Mutating a minibinder against a GCN5-like N-acetyltransferase

The target was a GCN5-like N-acetyltransferase from Nitratireductor.

Target sequence: MTFYLRTAAPSDLPAVQQLLAETWHATYDRLYGVEKVTELTARWHSQETLRKRLTLPHSEFVLADDGSNILGMAFARMEKKDVRLHQLYVSPRHQKRGIGRALLAEVMDCFPEAETISLEVDENNVQALTFYQRNGFSECGRTSDCGGNGDELPALILSRSLRPDS

Starting minibinder: MSAVEEAEELYRRFQAARVAGRREEARELFIRLVDVLLGISSDEEFRRELIEGLEKAVRDMSEEEYDRMAYEIRRHLRAFRR

Co-folded model of the target and the binder:
């Protein structure tokens, strides 16, 4: 075993903020530019914003931890029977260790009553698209405003059914 | 510290000991974790699994058995937070 999964606590938030900053720059600088990414992550991943997630009803904030470092995170919310996977990020230094798949599986297990899971992803983020497609997600739509924050970042909407066949 | 917070701390220490390869420490932490969880859980199926895990840990547990128990414990720790 090289890592384990757990729920985020307040003491984790500085490390999570650093993880998100590193991961967002590695992923999105080429798509949006460094200045845009810096501005987005400063607003979306402020300590205040991250702290609110810790107590948000019907949500799960999961970390992958190797005993020394936070290797990845996921954040998801459920409304009715539909889960929205808002974020899933793995440290660029720890790729290809099964961390992303483990985080995704944990999110699905957190919501046993859920019937669907969906997410938004930039169509030019080919690595993420490939990952989700391998994990049973299919394109079901598009949005002009990824994250719903008014930043007008276009994205694909991917979904997967969690209902067992009858 | 509440019993739920104590269980969460033991869970972290148990898993960290496993990652570090400290087998005897992980076993001792697992036994302590199960003891705390038996004191707070009313879920009969979970309690049976915990008792079975305790019995196996007295002898020796495989990594696969730890994986299964860690998964169930993590599920129930989430439920206690709600």
């Amino acid at each position: 075993m090289t890592f384990y999964l757990r729920t985020a606590a307040p003491s984790d938030l500085p490390a999570v903020q650093q993880l998100l900053a590193e991961t967002w720059h590695a992923t999105y600088d080429r798509l949006y530019g460094v200045e845009k990414v810096t501005e987005l992550t400063a607003r979306w991943h402020s300590q205040e914003t991250l702290r609110k997630r810790l107590t948000l009803p019907h949500s799960e904030f999961v970390l992958a931890d190797d005993g020394s470092n936070i290797l990845g995170m996921a954040f998801a919310r459920m409304e009715k029977k539909d889960v929205r996977l808002h974020q899933l990020y793995v440290s660029p230094r720890h790729q290809k260790r099964g961390i992303g798949r483990a985080l995704l599986a944990e999110v699905m297990d957190c919501f046993p009553e859920a019937e669907t899971i969906s997410l938004e992803v930039d169509e030019n983020n080919v690595q993420a698209l490939t990952f989700y497609q391998r994990n049973g997600f299919s394109e079901c739509g598009r949005t002009s405003d990824c994250g719903g924050n008014g930043d007008e970042l276009p994205a694909l909407i991917l979904s997967r059914s969690l209902r067992p066949d009858s | 510290m509440s019993a739920v917070e104590e269980a969460e701390e033991l869970y972290r220490r148990f898993q960290a000991a496993r990652v570090a390869g400290r087998r005897e420490e992980a076993r001792e932490l697992f036994i302590r974790l199960v003891d705390v969880l038996l004191g707070i859980s009313s879920d009969e199926e979970f309690r049976r699994e915990l008792i079975e895990g305790l019995e196996k840990a007295v002898r020796d547990m495989s990594e696969e058995e730890y994986d299964r128990m860690a998964y169930e414990i993590r599920r129930h720790l989430r439920a206690f937070r709600r």

Structures and outcomes alike were computed rather than measured, with each effect drawn from a comparison of predicted interfaces.

The first design carried V58->R in the binder's third helix, where the valine had no consistent contact with the target. It scored far below the start, which remained the running best. No reliable pose emerged for the complex. Contacts do not explain the loss, though a long, charged side chain may have disturbed the binder's own fold.

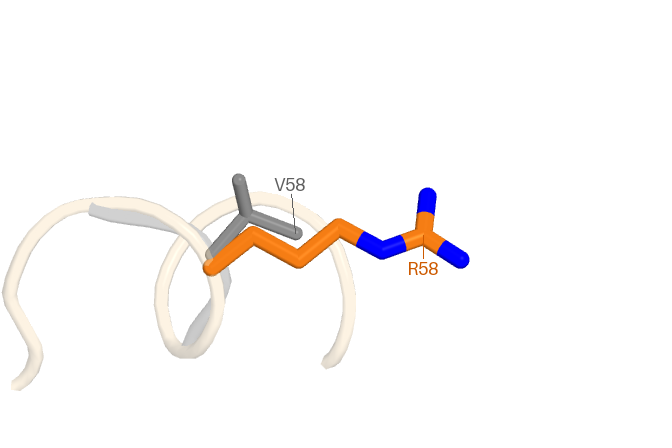
V58->R laid onto the starting pose, with the old side chain gray and the new one orange; target residues, blue in close-ups, are too distant to appear here. Each close-up shows one of several predicted models, with close polar atoms joined by dashes; the text goes by what most predictions agree on, which may be fewer bonds.

E63->K reversed the charge of a fourth-helix glutamate that only grazed target M1. Predicted affinity fell, and the mutation was dropped. The binder's placement became uncertain, a result that so faint a contact does little to explain.

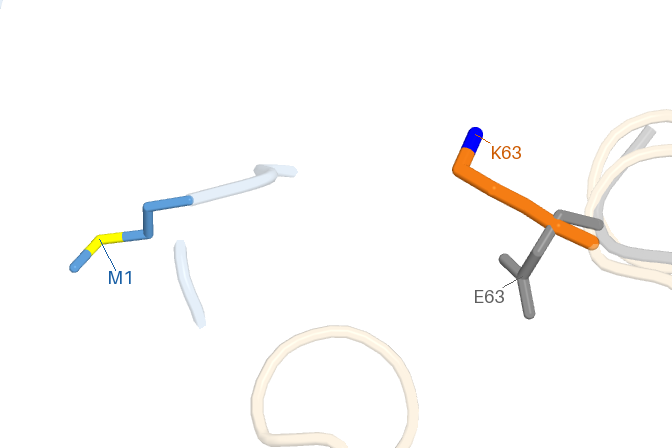
E63->K beside target M1.

In the first helix, Y11->W enlarged a tyrosine that lightly brushed target Y4, L5 and R6. This was predicted to be very damaging. The variant had no dependable pose, perhaps because the double ring was hard to fit against this strand of the target.

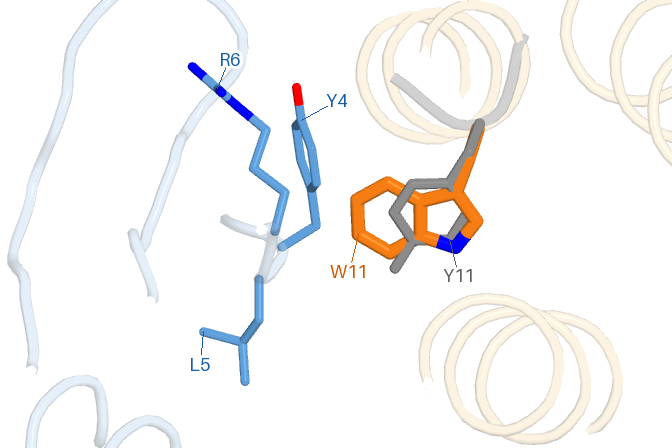
Y11->W laid onto the starting pose, near target Y4, L5 and R6.

The next design combined R12->N/F80->L. Binder R12 had rested against target R6, putting two positive charges close together, while F80 made no regular target contact. The pair scored above the start and became the running best. N12 still lay against R6 and formed a backbone hydrogen bond with target Y4. Binder A16 also met Y4, and binder R74 reached target R6 and hydrogen bonded to T7. Relief of charge repulsion is a plausible reason, but neither mutation was tested alone.

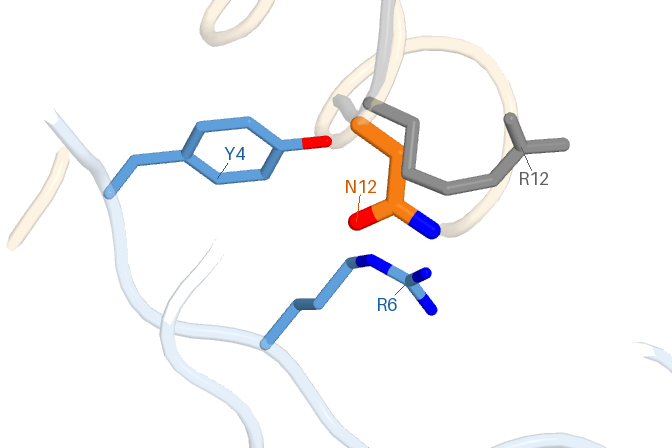
R12->N with target Y4 and R6.

On that background, Y71->E replaced a fourth-helix tyrosine that leaned on target D109. The change was computed to be unfavorable and was not kept. E71 put a negative charge near the aspartate, and the repulsion probably outweighed a new salt bridge between binder R75 and D109.

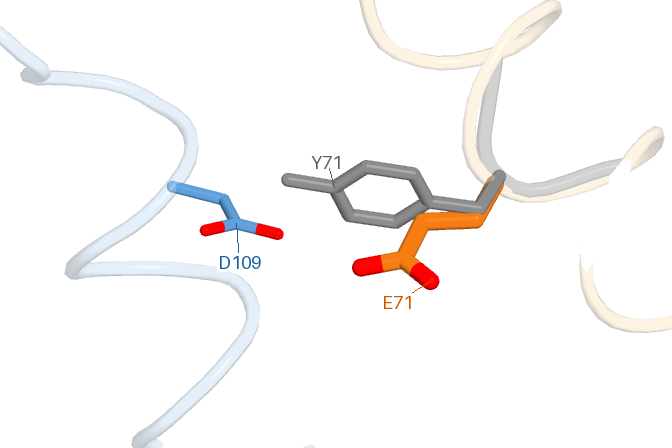
Y71->E next to target D109.

Q15->L made a first-helix position hydrophobic, where glutamine had nestled against target M1 and Y4. Predicted affinity decreased sharply. The complex could not be modelled with confidence, so it is only a guess that this spot favored the polar amide or its unbranched stem.

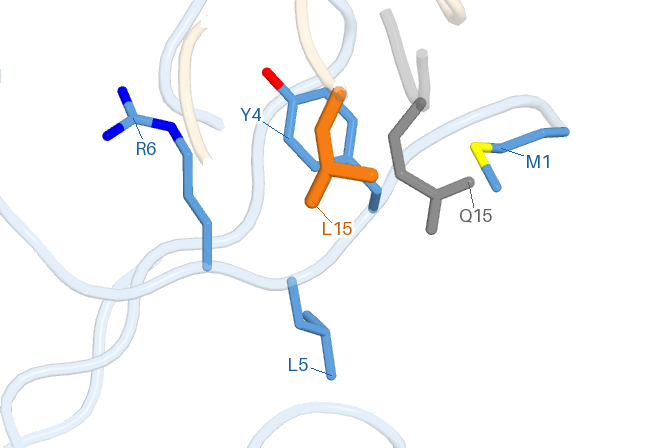
Q15->L among target M1, Y4, L5 and R6.

M61->G removed a side chain from a binder loop with no lasting target contact. Predicted affinity rose, and the mutation joined R12->N/F80->L in the running best. The glycine did not engage the target either, but the interface shifted. Binder Y11 gained a hydrogen bond to the backbone of target L5, and binder Y71 gained one to target D109. Binder R74 traded target R6 and T7 for L5, and binder A16 left target Y4. A more flexible loop may have let the helices settle differently.

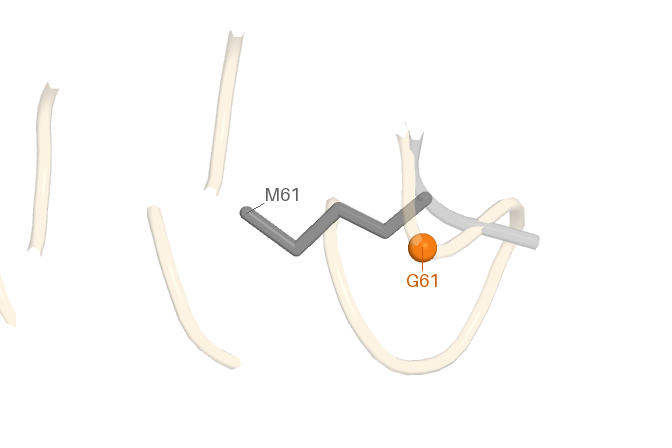
M61->G, with no target residue near enough to be drawn.

V19->F put an aromatic ring in the first helix, where valine had fitted against target M1, T2, F3 and D66. The design scored far below the running best. F19 touched T2, F3, Y4 and D66 but not M1. Binder R18 also lost M1, and binder R81 lost its hydrogen bond to target T7 while gaining a salt bridge to target E60. The ring was probably too bulky to preserve the earlier fit.

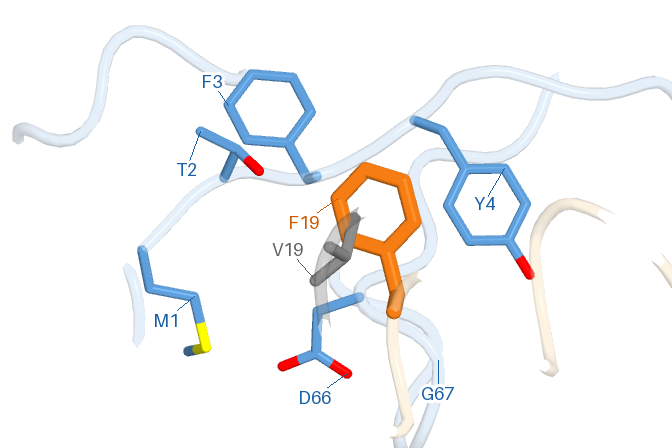
V19->F with target M1 through Y4, D66 and G67.

V19->S exchanged the same valine, with the same target neighbors, for a small polar residue. It was computed to be strongly unfavorable. Serine only skimmed the patch, and binder R81 again moved from target T7 toward E60. Together with the phenylalanine result, this suggested a site suited to a hydrophobic side chain of about valine's size.

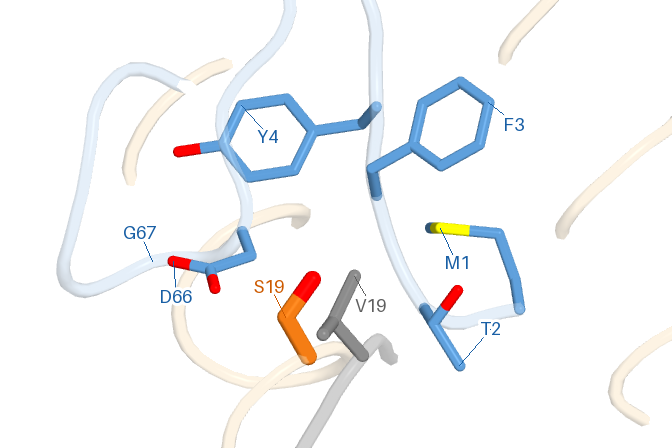
V19->S with target M1 through Y4, D66 and G67.

E65->D shortened a fourth-helix glutamate that had no persistent partner on the target. The mutation was predicted to be tolerated, scoring about level with the running best, and was not carried forward. Aspartate kept the charge and likewise stayed out of the interface.

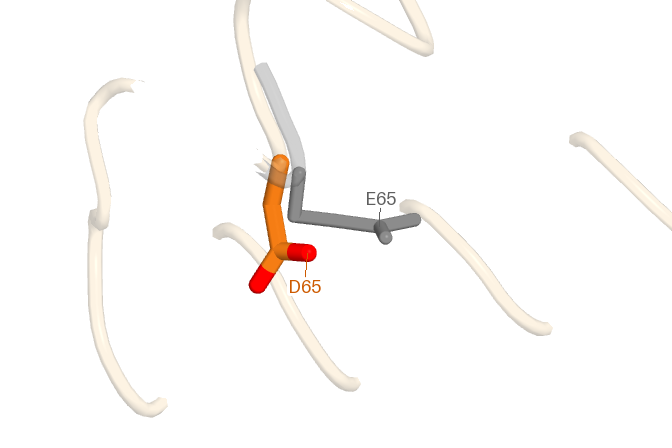
E65->D, with no target residue in drawing range.

Y11->I replaced the tyrosine that now hydrogen bonded to the backbone of target L5 and lay against R6. Predicted affinity fell steeply. Isoleucine held neither contact, and the fourth helix lost some too, including binder R74's packing against target L5 and E106. A short, branched side chain without a hydroxyl presumably could not reach the strand as tyrosine had.

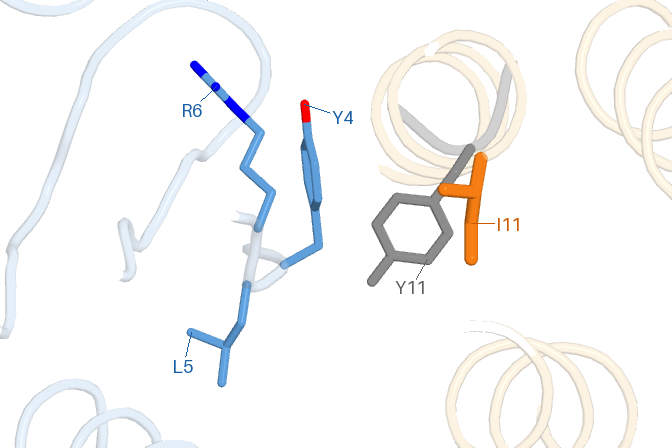
Y11->I near target Y4, L5 and R6.

Q15->E/V19->A changed both the glutamine resting on target Y4 and the valine set against target M1, T2, F3 and D66. The combination was predicted to be severely damaging, and it gave no trustworthy pose. Alanine may have underfilled the valine's site, as serine seemed to, but the new charge at position 15 could also have contributed.

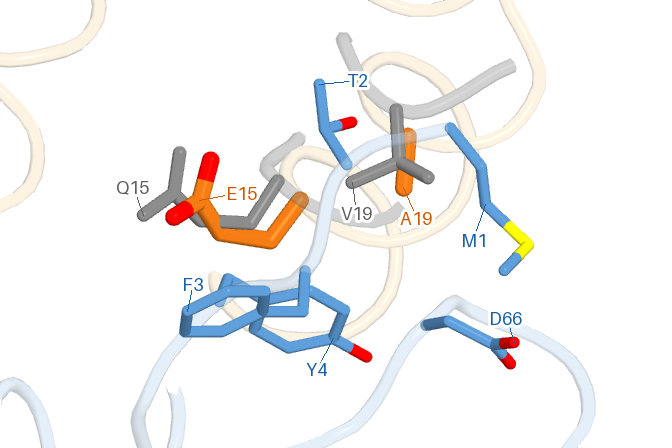
Q15->E/V19->A with target M1 through Y4 and D66.

Near the end of the fourth helix, R81->K swapped out an arginine that touched and hydrogen bonded to target T7. Predicted affinity was essentially unchanged, and the running best kept its arginine. Lysine made only glancing contact with T7, suggesting that this hydrogen bond contributed little.

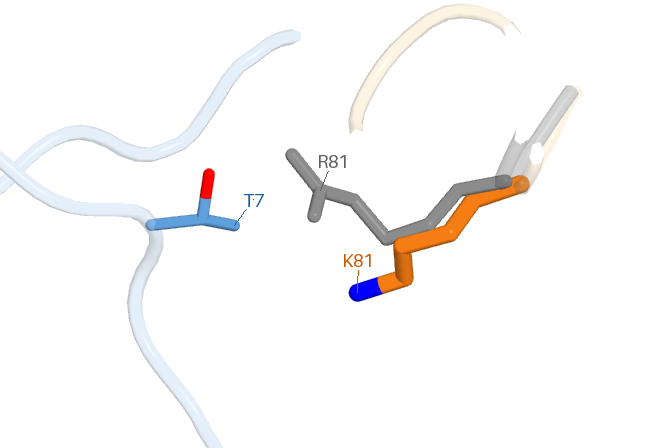
R81->K beside target T7.

Y71->N put a small, neutral amide in place of the tyrosine that lay against target D109 and hydrogen bonded to it. Predicted affinity increased, making this design the running best. N71 had no regular target contact, but binder R75 and R78 both formed salt bridges with D109. In exchange, R75 gave up a hydrogen bond to that residue's backbone, and R78 lost a salt bridge to target E60. Removing the ring may have opened D109 to the arginines without the repulsion that glutamate had brought.

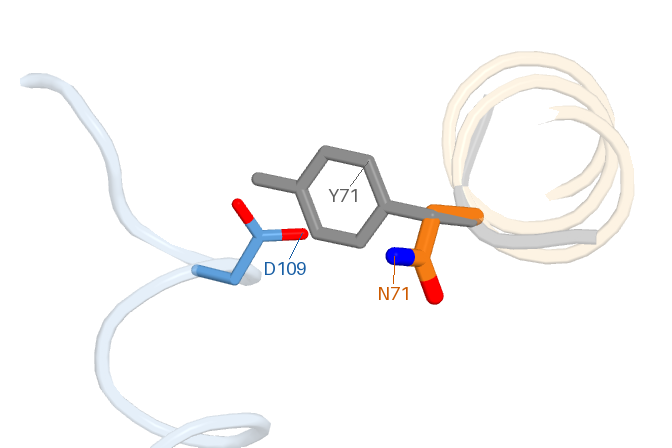
Y71->N near target D109.

Y11->F/R18->Q removed the hydroxyl from the tyrosine that contacted target L5 and R6, and replaced an arginine lying against target M1. The design scored far below the running best and could not be placed reliably on the target. Losing the hydrogen bond to the L5 backbone is a plausible cause, although its effect cannot be separated from that of R18->Q.

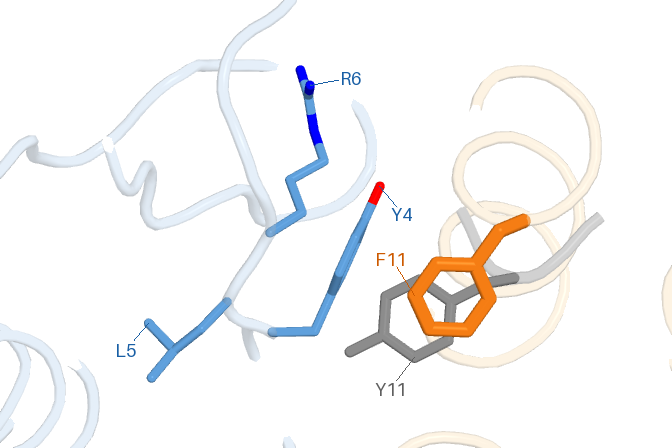
Y11->F with target Y4, L5 and R6.

R75->L substituted a hydrophobic residue for an arginine that pressed against target D109 and formed a salt bridge with it. This was computed to be highly unfavorable. Leucine still touched D109 but could not pair with its charge, and binder R78 switched its salt bridge from D109 back to target E60. Binder Y11 and R81 also lost packing against target R6 and T7, respectively. The aspartate apparently needed a positive partner more than simple contact.

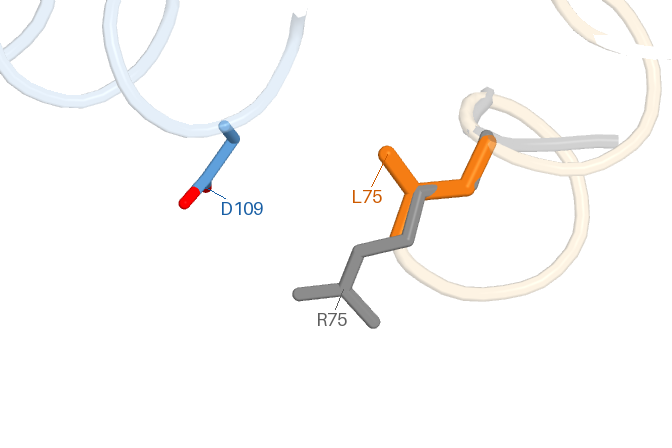
R75->L against target D109.

Q15->R/R18->Q exchanged the identities of two first-helix residues, which had touched target Y4 and M1, respectively. Predicted affinity decreased greatly, and the pair was discarded. R15 still met Y4, but Q18 no longer held M1. Packing was also lost between binder Y11 and target R6, binder V19 and target T2, and binder R74 and target L5. Either mutation could have shifted the binder, and R18->Q was never tried by itself.

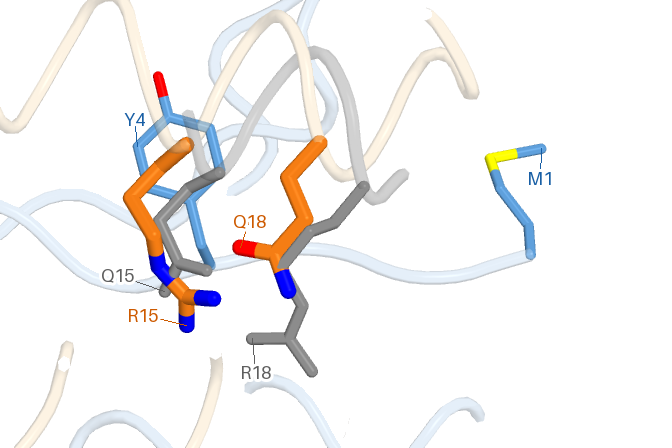
Q15->R/R18->Q with target M1 and Y4.

The best design overall carried R12->N/M61->G/Y71->N/F80->L. It scored far above the start, and its interface was predicted with confidence.

Final sequence: MSAVEEAEELYNRFQAARVAGRREEARELFIRLVDVLLGISSDEEFRRELIEGLEKAVRDGSEEEYDRMANEIRRHLRALRR

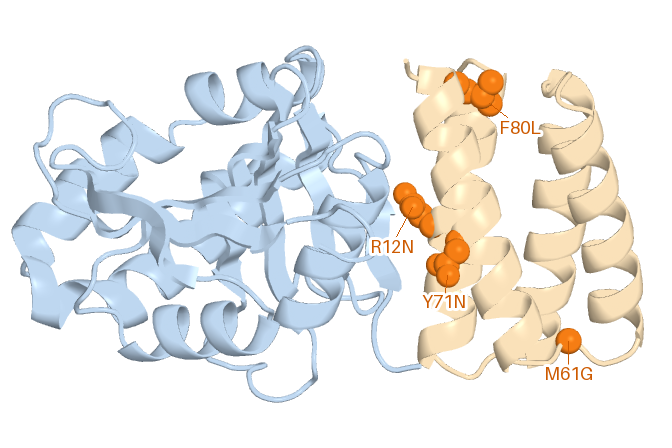
The final complex, with the target pale blue, the binder pale orange and the side chains that differ from the start as orange spheres.

The predictions favor a binder that engages this target with two helices. The first covers the target's N-terminal stretch, with tyrosine at binder position 11 to hydrogen bond to the L5 backbone, glutamine at 15 against Y4, and a compact, hydrophobic valine at 19 against M1, T2, F3 and D66. Neutral asparagine at 12 beside target R6 and arginine at 18 against target M1 also appear favored, though both were tested only in paired mutations.

On the fourth helix, the predictions favor positive side chains facing the target's acidic residues. In the final model, binder R74 paired with target E106, R75 with D109, and R78 with both, while R82 just past the helix paired with E60. Of these arginines, only R75 was tested directly. Binder position 71 did best with a small, neutral residue, position 81 accepted arginine or lysine, and glycine at 61 helped without a steady contact of its own. The predictions argue against placing a negative charge beside target D109, removing the charge at binder position 75, making position 19 bulky or small and polar, and replacing Y11 or Q15. They also disfavor arginine at 58 and lysine at 63, even though those positions had little or no contact with the target.